Side-chain swaps in a minibinder for a beta-hydroxyacyl-ACP dehydratase

The target is the beta-hydroxyacyl-ACP dehydratase of a Cloacimonadota bacterium, or possibly one domain of it: MVRYIFIQNFQVSEDTNSLSATVSINKDFWVFKDHFPGFPIFPGALMVETLAQHCVALMMQKKDKESSVLPTLIQVDRAKFLEPVTPDCVLNISIKKEMEMYPNFKFLGEIHVNDRKVCSARLTMAFKDMGIGGGLDFMDFFLKGMS

The starting design is a minibinder of 94 residues: MPDFRGMPLRTKLAMLLMFAERFLADYRKLAAEGKDPELMRELARKIAIAFDAKERLEAGEPVDPNAYPPELDPDNPDPEKAQRFIDALRRELA

Computed backbone of the complex, before any changes:
């Protein structure tokens, strides 16, 4: 379940197979206190989390009527971190669906900063039944992100 | 702070619908099994909060994570009334 929300602005293609987005990262972002003091670098793990969250946004465009399942990250393949990402900057997010075989999805995710690719990864996502009561915490994050 | 403020309104409403549908389905499963009344109450509460959030978002008002409409009182859950709210939102988003 997502603990922190990196979604700010996004647009979905007409065929719902791709998403583009922007995420502003500034020096006051909480992670830079710990990663690293005096030398702020946006962590690769949070780049992957950012990509996964935008995959969720794209998957929700085509959510079927089954309400008991939630999008979750299954696997990340071939993650590449090509340049350090430092604040202040704007992340340009590109998500493209490469395969859909419900409930499983594969995406190519890329992040660019100043027209340079800084991250790419392939993400396998799935709608999964998180059990009864699963998703309560995700809704709390969602509501807080809208306040 | 989480930031969904750039998400389109229609997408926000669709996610609220997804939550409400999921939680009502869970509520009904627990009711059929006669189990876990505390979790049933929490599910009913979240459904009600989802519909208050829907109304606030449509009105351009801040979401209140602790508010709910009087019609969906979590202390007296009514799954058929919740279903009617869900059906109305689904029609709105069709």
């Amino acid at each position: 379940m997502v603990r922190y929300i990196f979604i700010q602005n996004f647009q979905v293609s007409e065929d719902t197979n791709s998403l583009s987005a922007t995420v502003s990262i500034n020096k006051d972002f909480w992670v830079f206190k710990d990663h690293f003091p005096g030398f702020p670098i946006f962590p690769g793990a949070l780049m992957v989390e950012t990509l996964a969250q935008h995959c969720v946004a794209l998957m929700m465009q085509k959510k079927d009527k089954e309400s008991s399942v939630l999008p979750t990250l299954i696997q990340v393949d071939r993650a590449k971190f090509l340049e350090p990402v430092t604040p202040d900057c704007v992340l340009n997010i590109s998500i493209k669906k490469e395969m859909e075989m419900y409930p499983n999805f594969k995406f190519l995710g890329e992040i660019h900063v100043n027209d340079r690719k800084v991250c790419s990864a392939r993400l396998t996502m799935a709608f999964k039944d998180m059990g009864i009561g699963g998703g309560l915490d995700f809704m709390d994050f969602f509501l807080k992100g809208m306040s | 702070m989480p930031d969904f403020r750039g998400m389109p309104l229609r997408t926000k409403l669709a996610m609220l619908l997804m939550f409400a549908e999921r939680f009502l389905a869970d509520y009904r499963k627990l009711a059929a099994e006669g189990k876990d009344p505390e979790l049933m109450r929490e599910l009913a509460r979240k459904i009600a909060i989802a519909f208050d959030a829907k109304e606030r978002l449509e009105a351009g008002e801040p979401v209140d994570p602790n508010a709910y409409p009087p019609e969906l009182d979590p202390d007296n859950p009514d799954p058929e009334k919740a279903q009617r709210f869900i059906d109305a939102l689904r029609r709105e988003l069709a």

The site centres on a largely hydrophobic target helix running from G135 to M146. Around it lie the target's D129 to G133 loop, its K63 to S68 loop, M60, L70 and residues near its N-terminus. The binder covers this surface with two helices and adjoining loops. All structures here are modelled, so every effect on binding is a prediction and none is a measurement. Each variant is compared with the baseline, the best design up to that point.

With K46Y, the binder likely ranks below the baseline. K46, in the binder's second helix, lies against target L136 and M139 and forms a salt bridge with D140. The variant cannot be placed reliably on the target, so its contacts are unknown. Tyrosine has no charge to offer D140, but the trouble may equally be a rigid ring that fits poorly against the target helix.

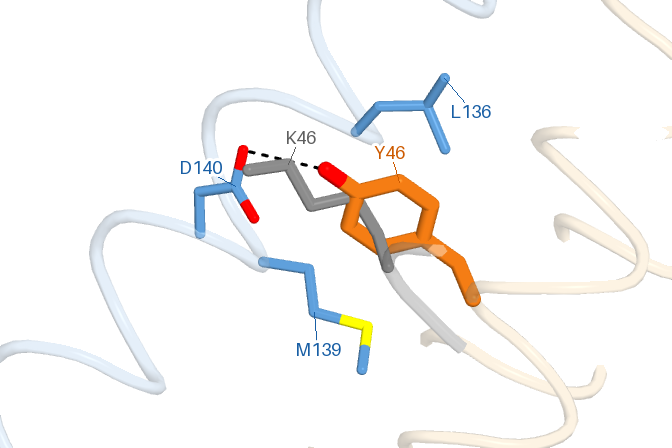
K46Y beside target L136, M139 and D140, with the old side chain in gray, the new one in orange and target residues in blue. In every panel, a dashed line is a polar contact in that particular model; the text counts only contacts that most of the models share.

Set against the baseline, F4M + F23L is predicted to bind less well. Binder F4, in the N-terminal loop, touches target I5, F142 and G145, while F23, in the first helix, covers G135, L136 and M139. The model finds no dependable binding mode. Both swaps remove a flat aromatic face, which may weaken the hydrophobic fit, though their effects cannot be separated.

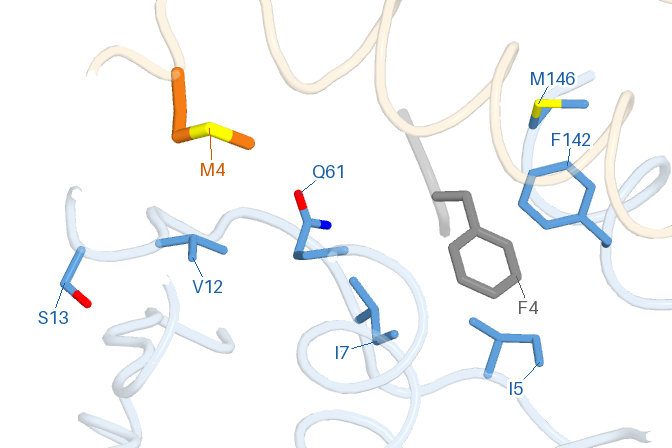
F4M, with the variant laid onto the earlier design's pose, near target I5, I7, F142 and M146.

For F23P, the modelled interface binds worse, and the binder's position is again uncertain. Proline is too small to replace the ring over target G135, L136 and M139. It also lacks the amide hydrogen that a helix needs, so it may distort the binder's first helix.

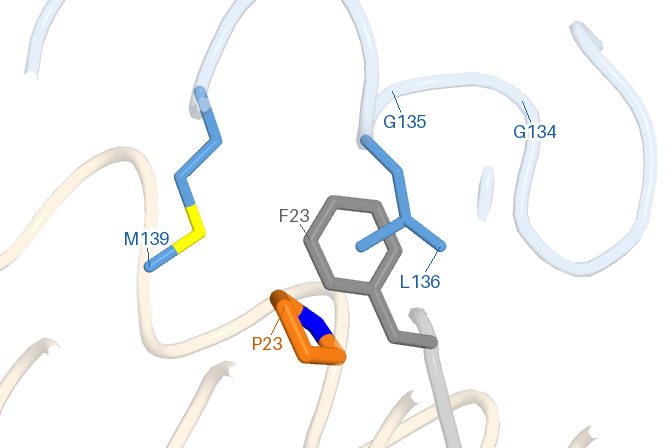
F23P beside target G134, G135, L136 and M139.

With D3L + L30I, the binder likely ranks far above the baseline. Binder D3 only grazes target I5, I7 and G145. Leucine settles against all of these, reaches F141 and makes a backbone hydrogen bond with G145. In the first helix, I30 meets target I132 just as L30 does, and elsewhere binder P65 gains contact with target L143. The swaps are not tested separately, but the contacts point to position 3, where a nonpolar side chain replaces a charge among hydrophobic neighbours. Both swaps enter the baseline.

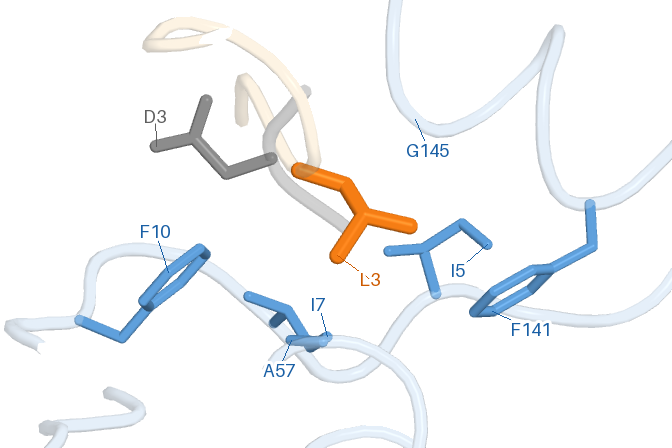
D3L, with the old binder laid onto the new pose, near target I5, I7, F10, F141 and G145.

The L3Q + T11D variant is computed to be far inferior in binding. Glutamine keeps the backbone bond to target G145 but trades I5, I7 and F141 for Y4. In the first helix, T11 rests on target K65, whereas aspartate only skims I7, Q8 and F10. The binder shifts, and its M15 leaves target M60 and K63 while gaining F138. Lost hydrophobic contact at position 3 is a plausible cause, although T11D may contribute.

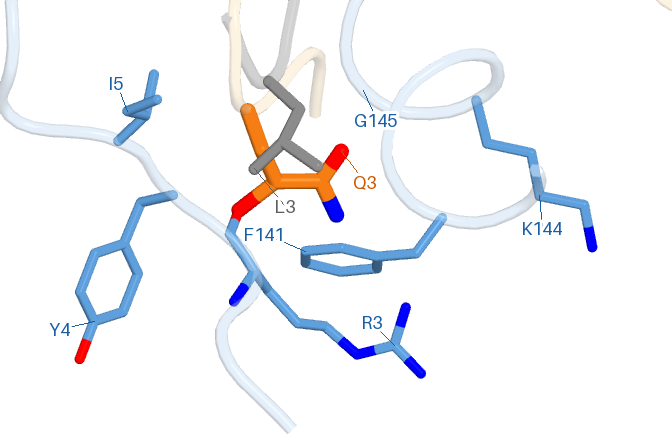
L3Q, with the old binder laid onto the new pose, near target Y4, I5, F141 and G145.

For F4W, the interface is predicted to bind better. Tryptophan keeps the phenylalanine's contacts with target F142, G145 and M146, along with the backbone bond to G145, and extends to M60 and F141. It also forms a hydrogen bond to the backbone of F142, and binder L3 now reaches target F10. The indole probably helps by combining a broader nonpolar face with an NH donor that phenylalanine lacks. F4W joins the baseline.

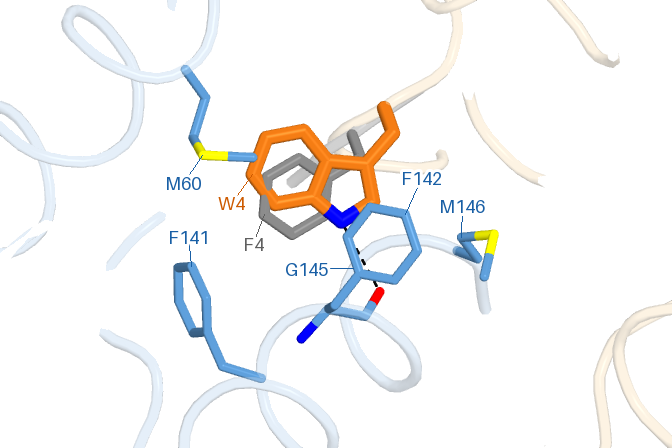
F4W among target M60, F141, F142, G145 and M146.

With M7Y + R22K, the binder likely falls far below the baseline. Binder M7, a loop residue, lies on target F142, but tyrosine turns to I7 and F10. Alongside this, binder L3 loses target F10 and F141, and W4 loses M60. In the first helix, R22 forms a salt bridge with target D129 and a hydrogen bond to the G131 backbone. Lysine keeps the latter and finds S67, S68 and G134, but gives up the salt bridge. Either the disturbed loop or the missing ion pair could account for the drop.

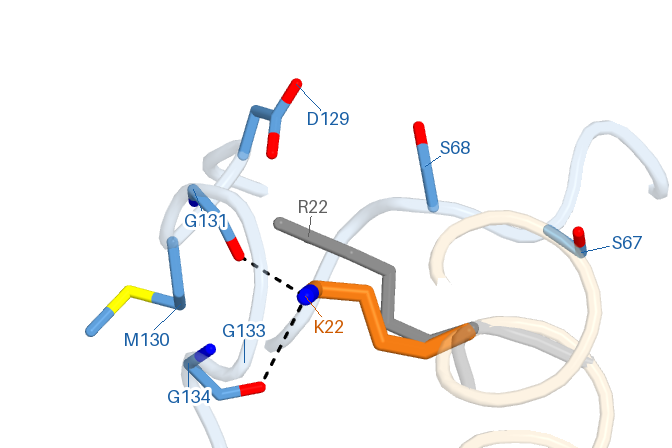
R22K, with the old binder laid onto the new pose, near target S67, S68, D129, G131 and G134.

Compared with the baseline, P2E + L39A shows far poorer predicted binding. Binder P2 sits against target M146, whereas glutamate merely brushes G145. L39, in the second helix, has only slight contact with target I132, G133 and L136, and alanine has none that persists. Binder R22 and D26 also lose their hydrogen bonds to the target backbone at G131 and G133, and L43 leaves target L136. The replaced residues may help hold their neighbours in position, since their own contacts seem too modest to explain so large an effect.

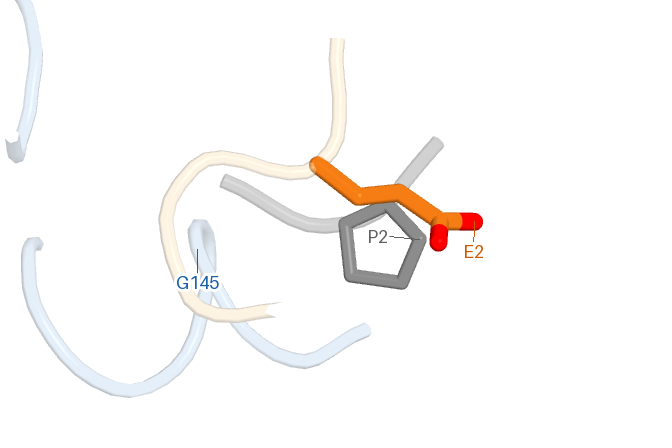
P2E, with the old binder laid onto the new pose, near target G145.

For F19W + L43V, the modelled interface binds far worse, and no trustworthy placement emerges. Binder F19 occupies the middle of the site, among target L70, F138, M139 and F142, and L43 leans on L136 from the second helix. Tryptophan may be too large for that enclosed space, while valine is shorter than leucine and less suited to a helix. Neither swap can be singled out.

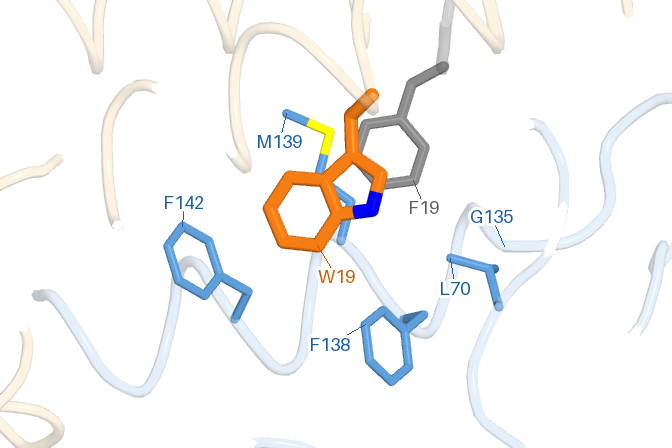
F19W among target L70, G135, F138, M139 and F142.

With F19L + F23M, the binder likely ranks below the baseline. L19 retains target L70, F138 and M139 but no longer reaches F142, and M23 has the same partners as F23. Binder I49 moves from target M139 to L143, which binder V63 loses. Aliphatic side chains can evidently occupy these positions, but they probably fill them less well than the rings.

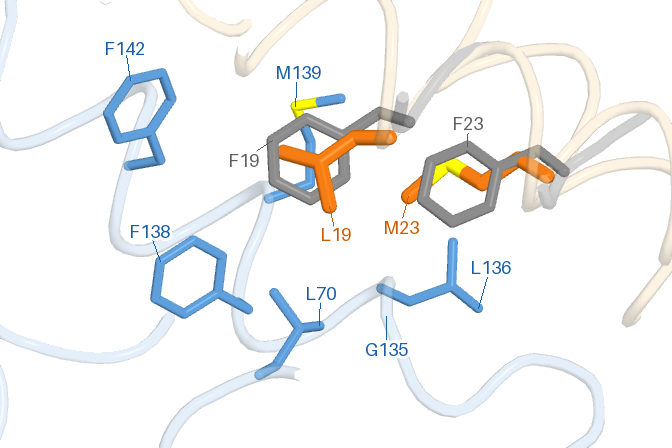
F19L + F23M near target L70, G135, L136, F138, M139 and F142.

The M18N + E42W variant is predicted to be inferior to the baseline in binding. Binder M18, in the first helix, touches target S68, and asparagine keeps that contact while adding a hydrogen bond to the E66 backbone. In the second helix, E42 lies against target L136, which the larger tryptophan hardly meets. The new hydrogen bond may not repay the cost of shedding water, but the contacts give no clear explanation.

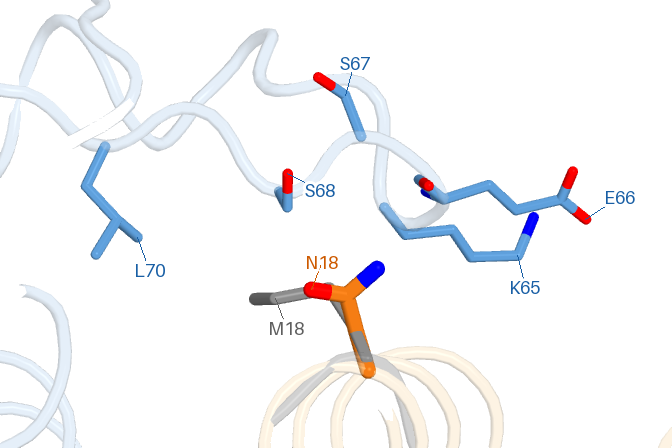
M18N beside target K65, E66, S67, S68 and L70.

For L3Q alone, the computed interface binds far worse. Leucine contacts target I7, F10, F141 and G145 and makes the backbone bond to G145, whereas glutamine retains only a faint touch on F10. This variant isolates position 3. The two side chains are similar in size, so the likely cause is a polar amide that is ill suited to the hydrophobic patch.

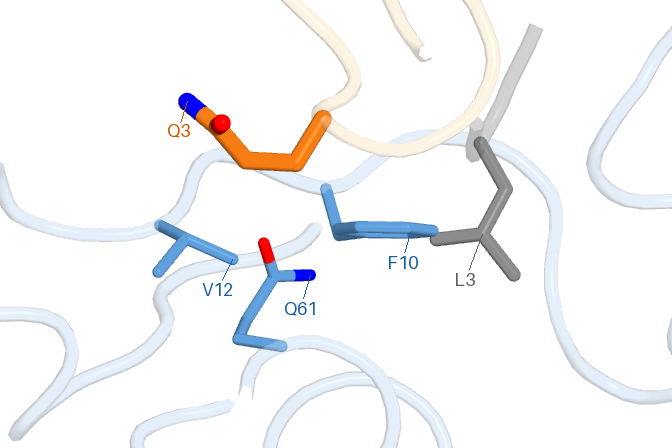
L3Q, with the old binder laid onto the new pose, near target F10, V12 and Q61.

With F19L + R22W, the binder likely ranks far below the baseline, and the model cannot settle where it sits. Leucine removes the ring from among target L70, F138, M139 and F142, and tryptophan cannot reproduce arginine's salt bridge to D129. F19L gives a milder loss when paired with F23M, which hints that R22W adds to the damage, though neither swap is tested alone.

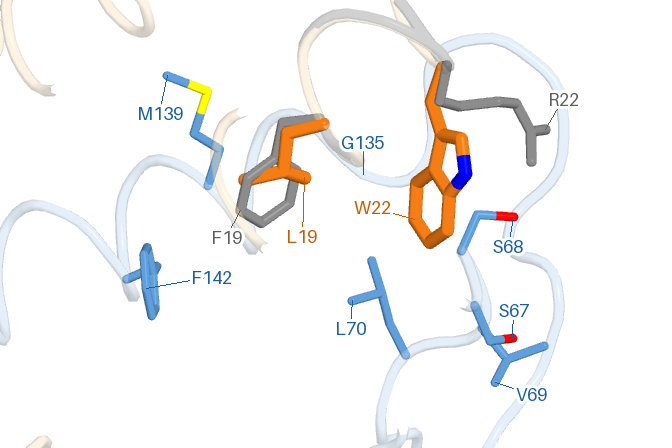
F19L + R22W, with the variant laid onto the earlier design's pose, near target S68, L70, M139 and F142.

Set against the baseline, E42K + K46G is predicted to be superior in binding. Both positions lose contact: K42 only grazes target L136, and G46 scarcely meets L136 and M139 and has no salt bridge to D140. Elsewhere, binder R5 gains a hydrogen bond to the backbone of target F10, and M18 gains contact with target S67. The local contacts do not explain the improvement. Removing bulk may let the binder settle differently, which would also fit the poor result with tyrosine at 46, but neither swap can take the credit alone. Both are carried forward.

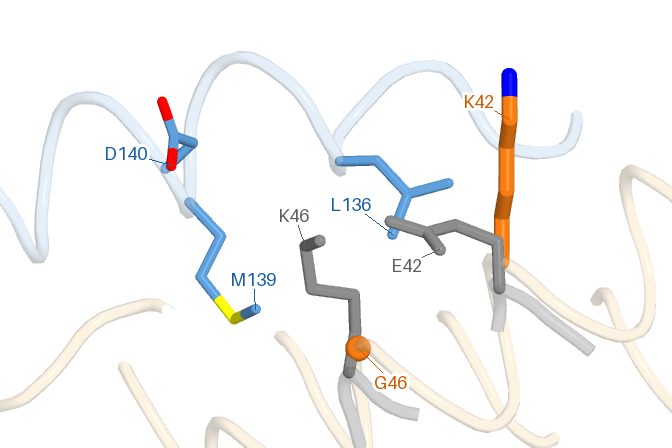
E42K + K46G beside target L136, M139 and D140.

For L3Q + D26E, the interface is expected to bind far worse. Glutamine again gives up target I7, F10 and F141, keeping only slight contact with G145. Binder D26, in the first helix, touches target I132 and hydrogen-bonds to the G133 backbone, and the longer glutamate keeps only the I132 contact. The binder shifts, parting its W4 from target M60, its R5 from F10 and its M15 from K65. L3Q causes a large predicted loss by itself, so the share due to D26E is unknown.

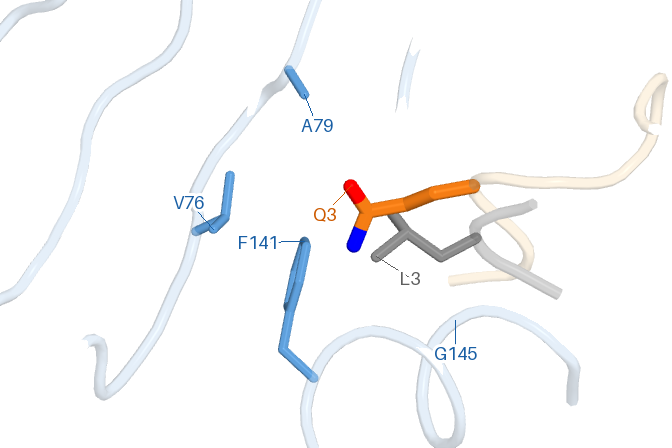
L3Q, with the old binder laid onto the new pose, near target V76, A79, F141 and G145.

The best design overall carries D3L + F4W + L30I + E42K + K46G. Its interface is modelled with confidence, and it is predicted to bind far better than the starting design.

Its sequence is: MPLWRGMPLRTKLAMLLMFAERFLADYRKIAAEGKDPELMRKLARGIAIAFDAKERLEAGEPVDPNAYPPELDPDNPDPEKAQRFIDALRRELA

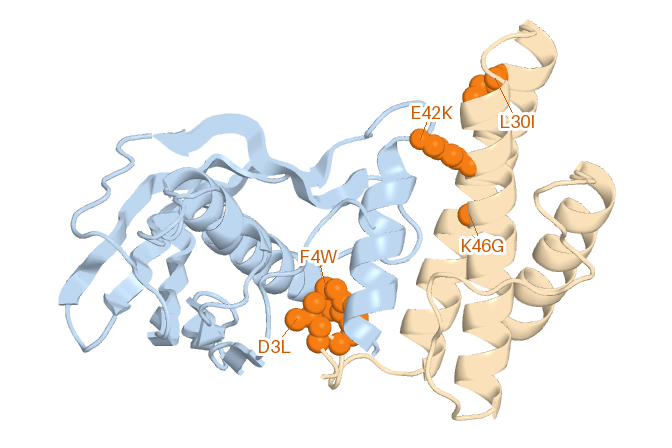
The whole final complex, with the target in pale blue, the binder in pale orange and the side chains that differ from the start as orange spheres.

For this target, the predictions favor a hydrophobic grip along the G135 to M146 helix, with polar contacts at its edge. The clearest preferences lie in the binder's N-terminal loop: leucine at 3 against target I7, F10 and F141, and tryptophan at 4 against M60, F141, F142 and M146. In the first helix they favor keeping phenylalanine at 19 and 23 over the target's nonpolar face, arginine at 22 for target D129, and aspartate at 26 for the G133 backbone, although the evidence for 19, 22 and 26 comes only from paired swaps. Binder position 46 can do without its salt bridge to target D140, at least as glycine alongside K42. The predictions argue against glutamine at 3, proline at 23 and tyrosine at 46, and they suggest caution in resizing the central aromatic residues or replacing supporting ones such as P2, M7 and L39.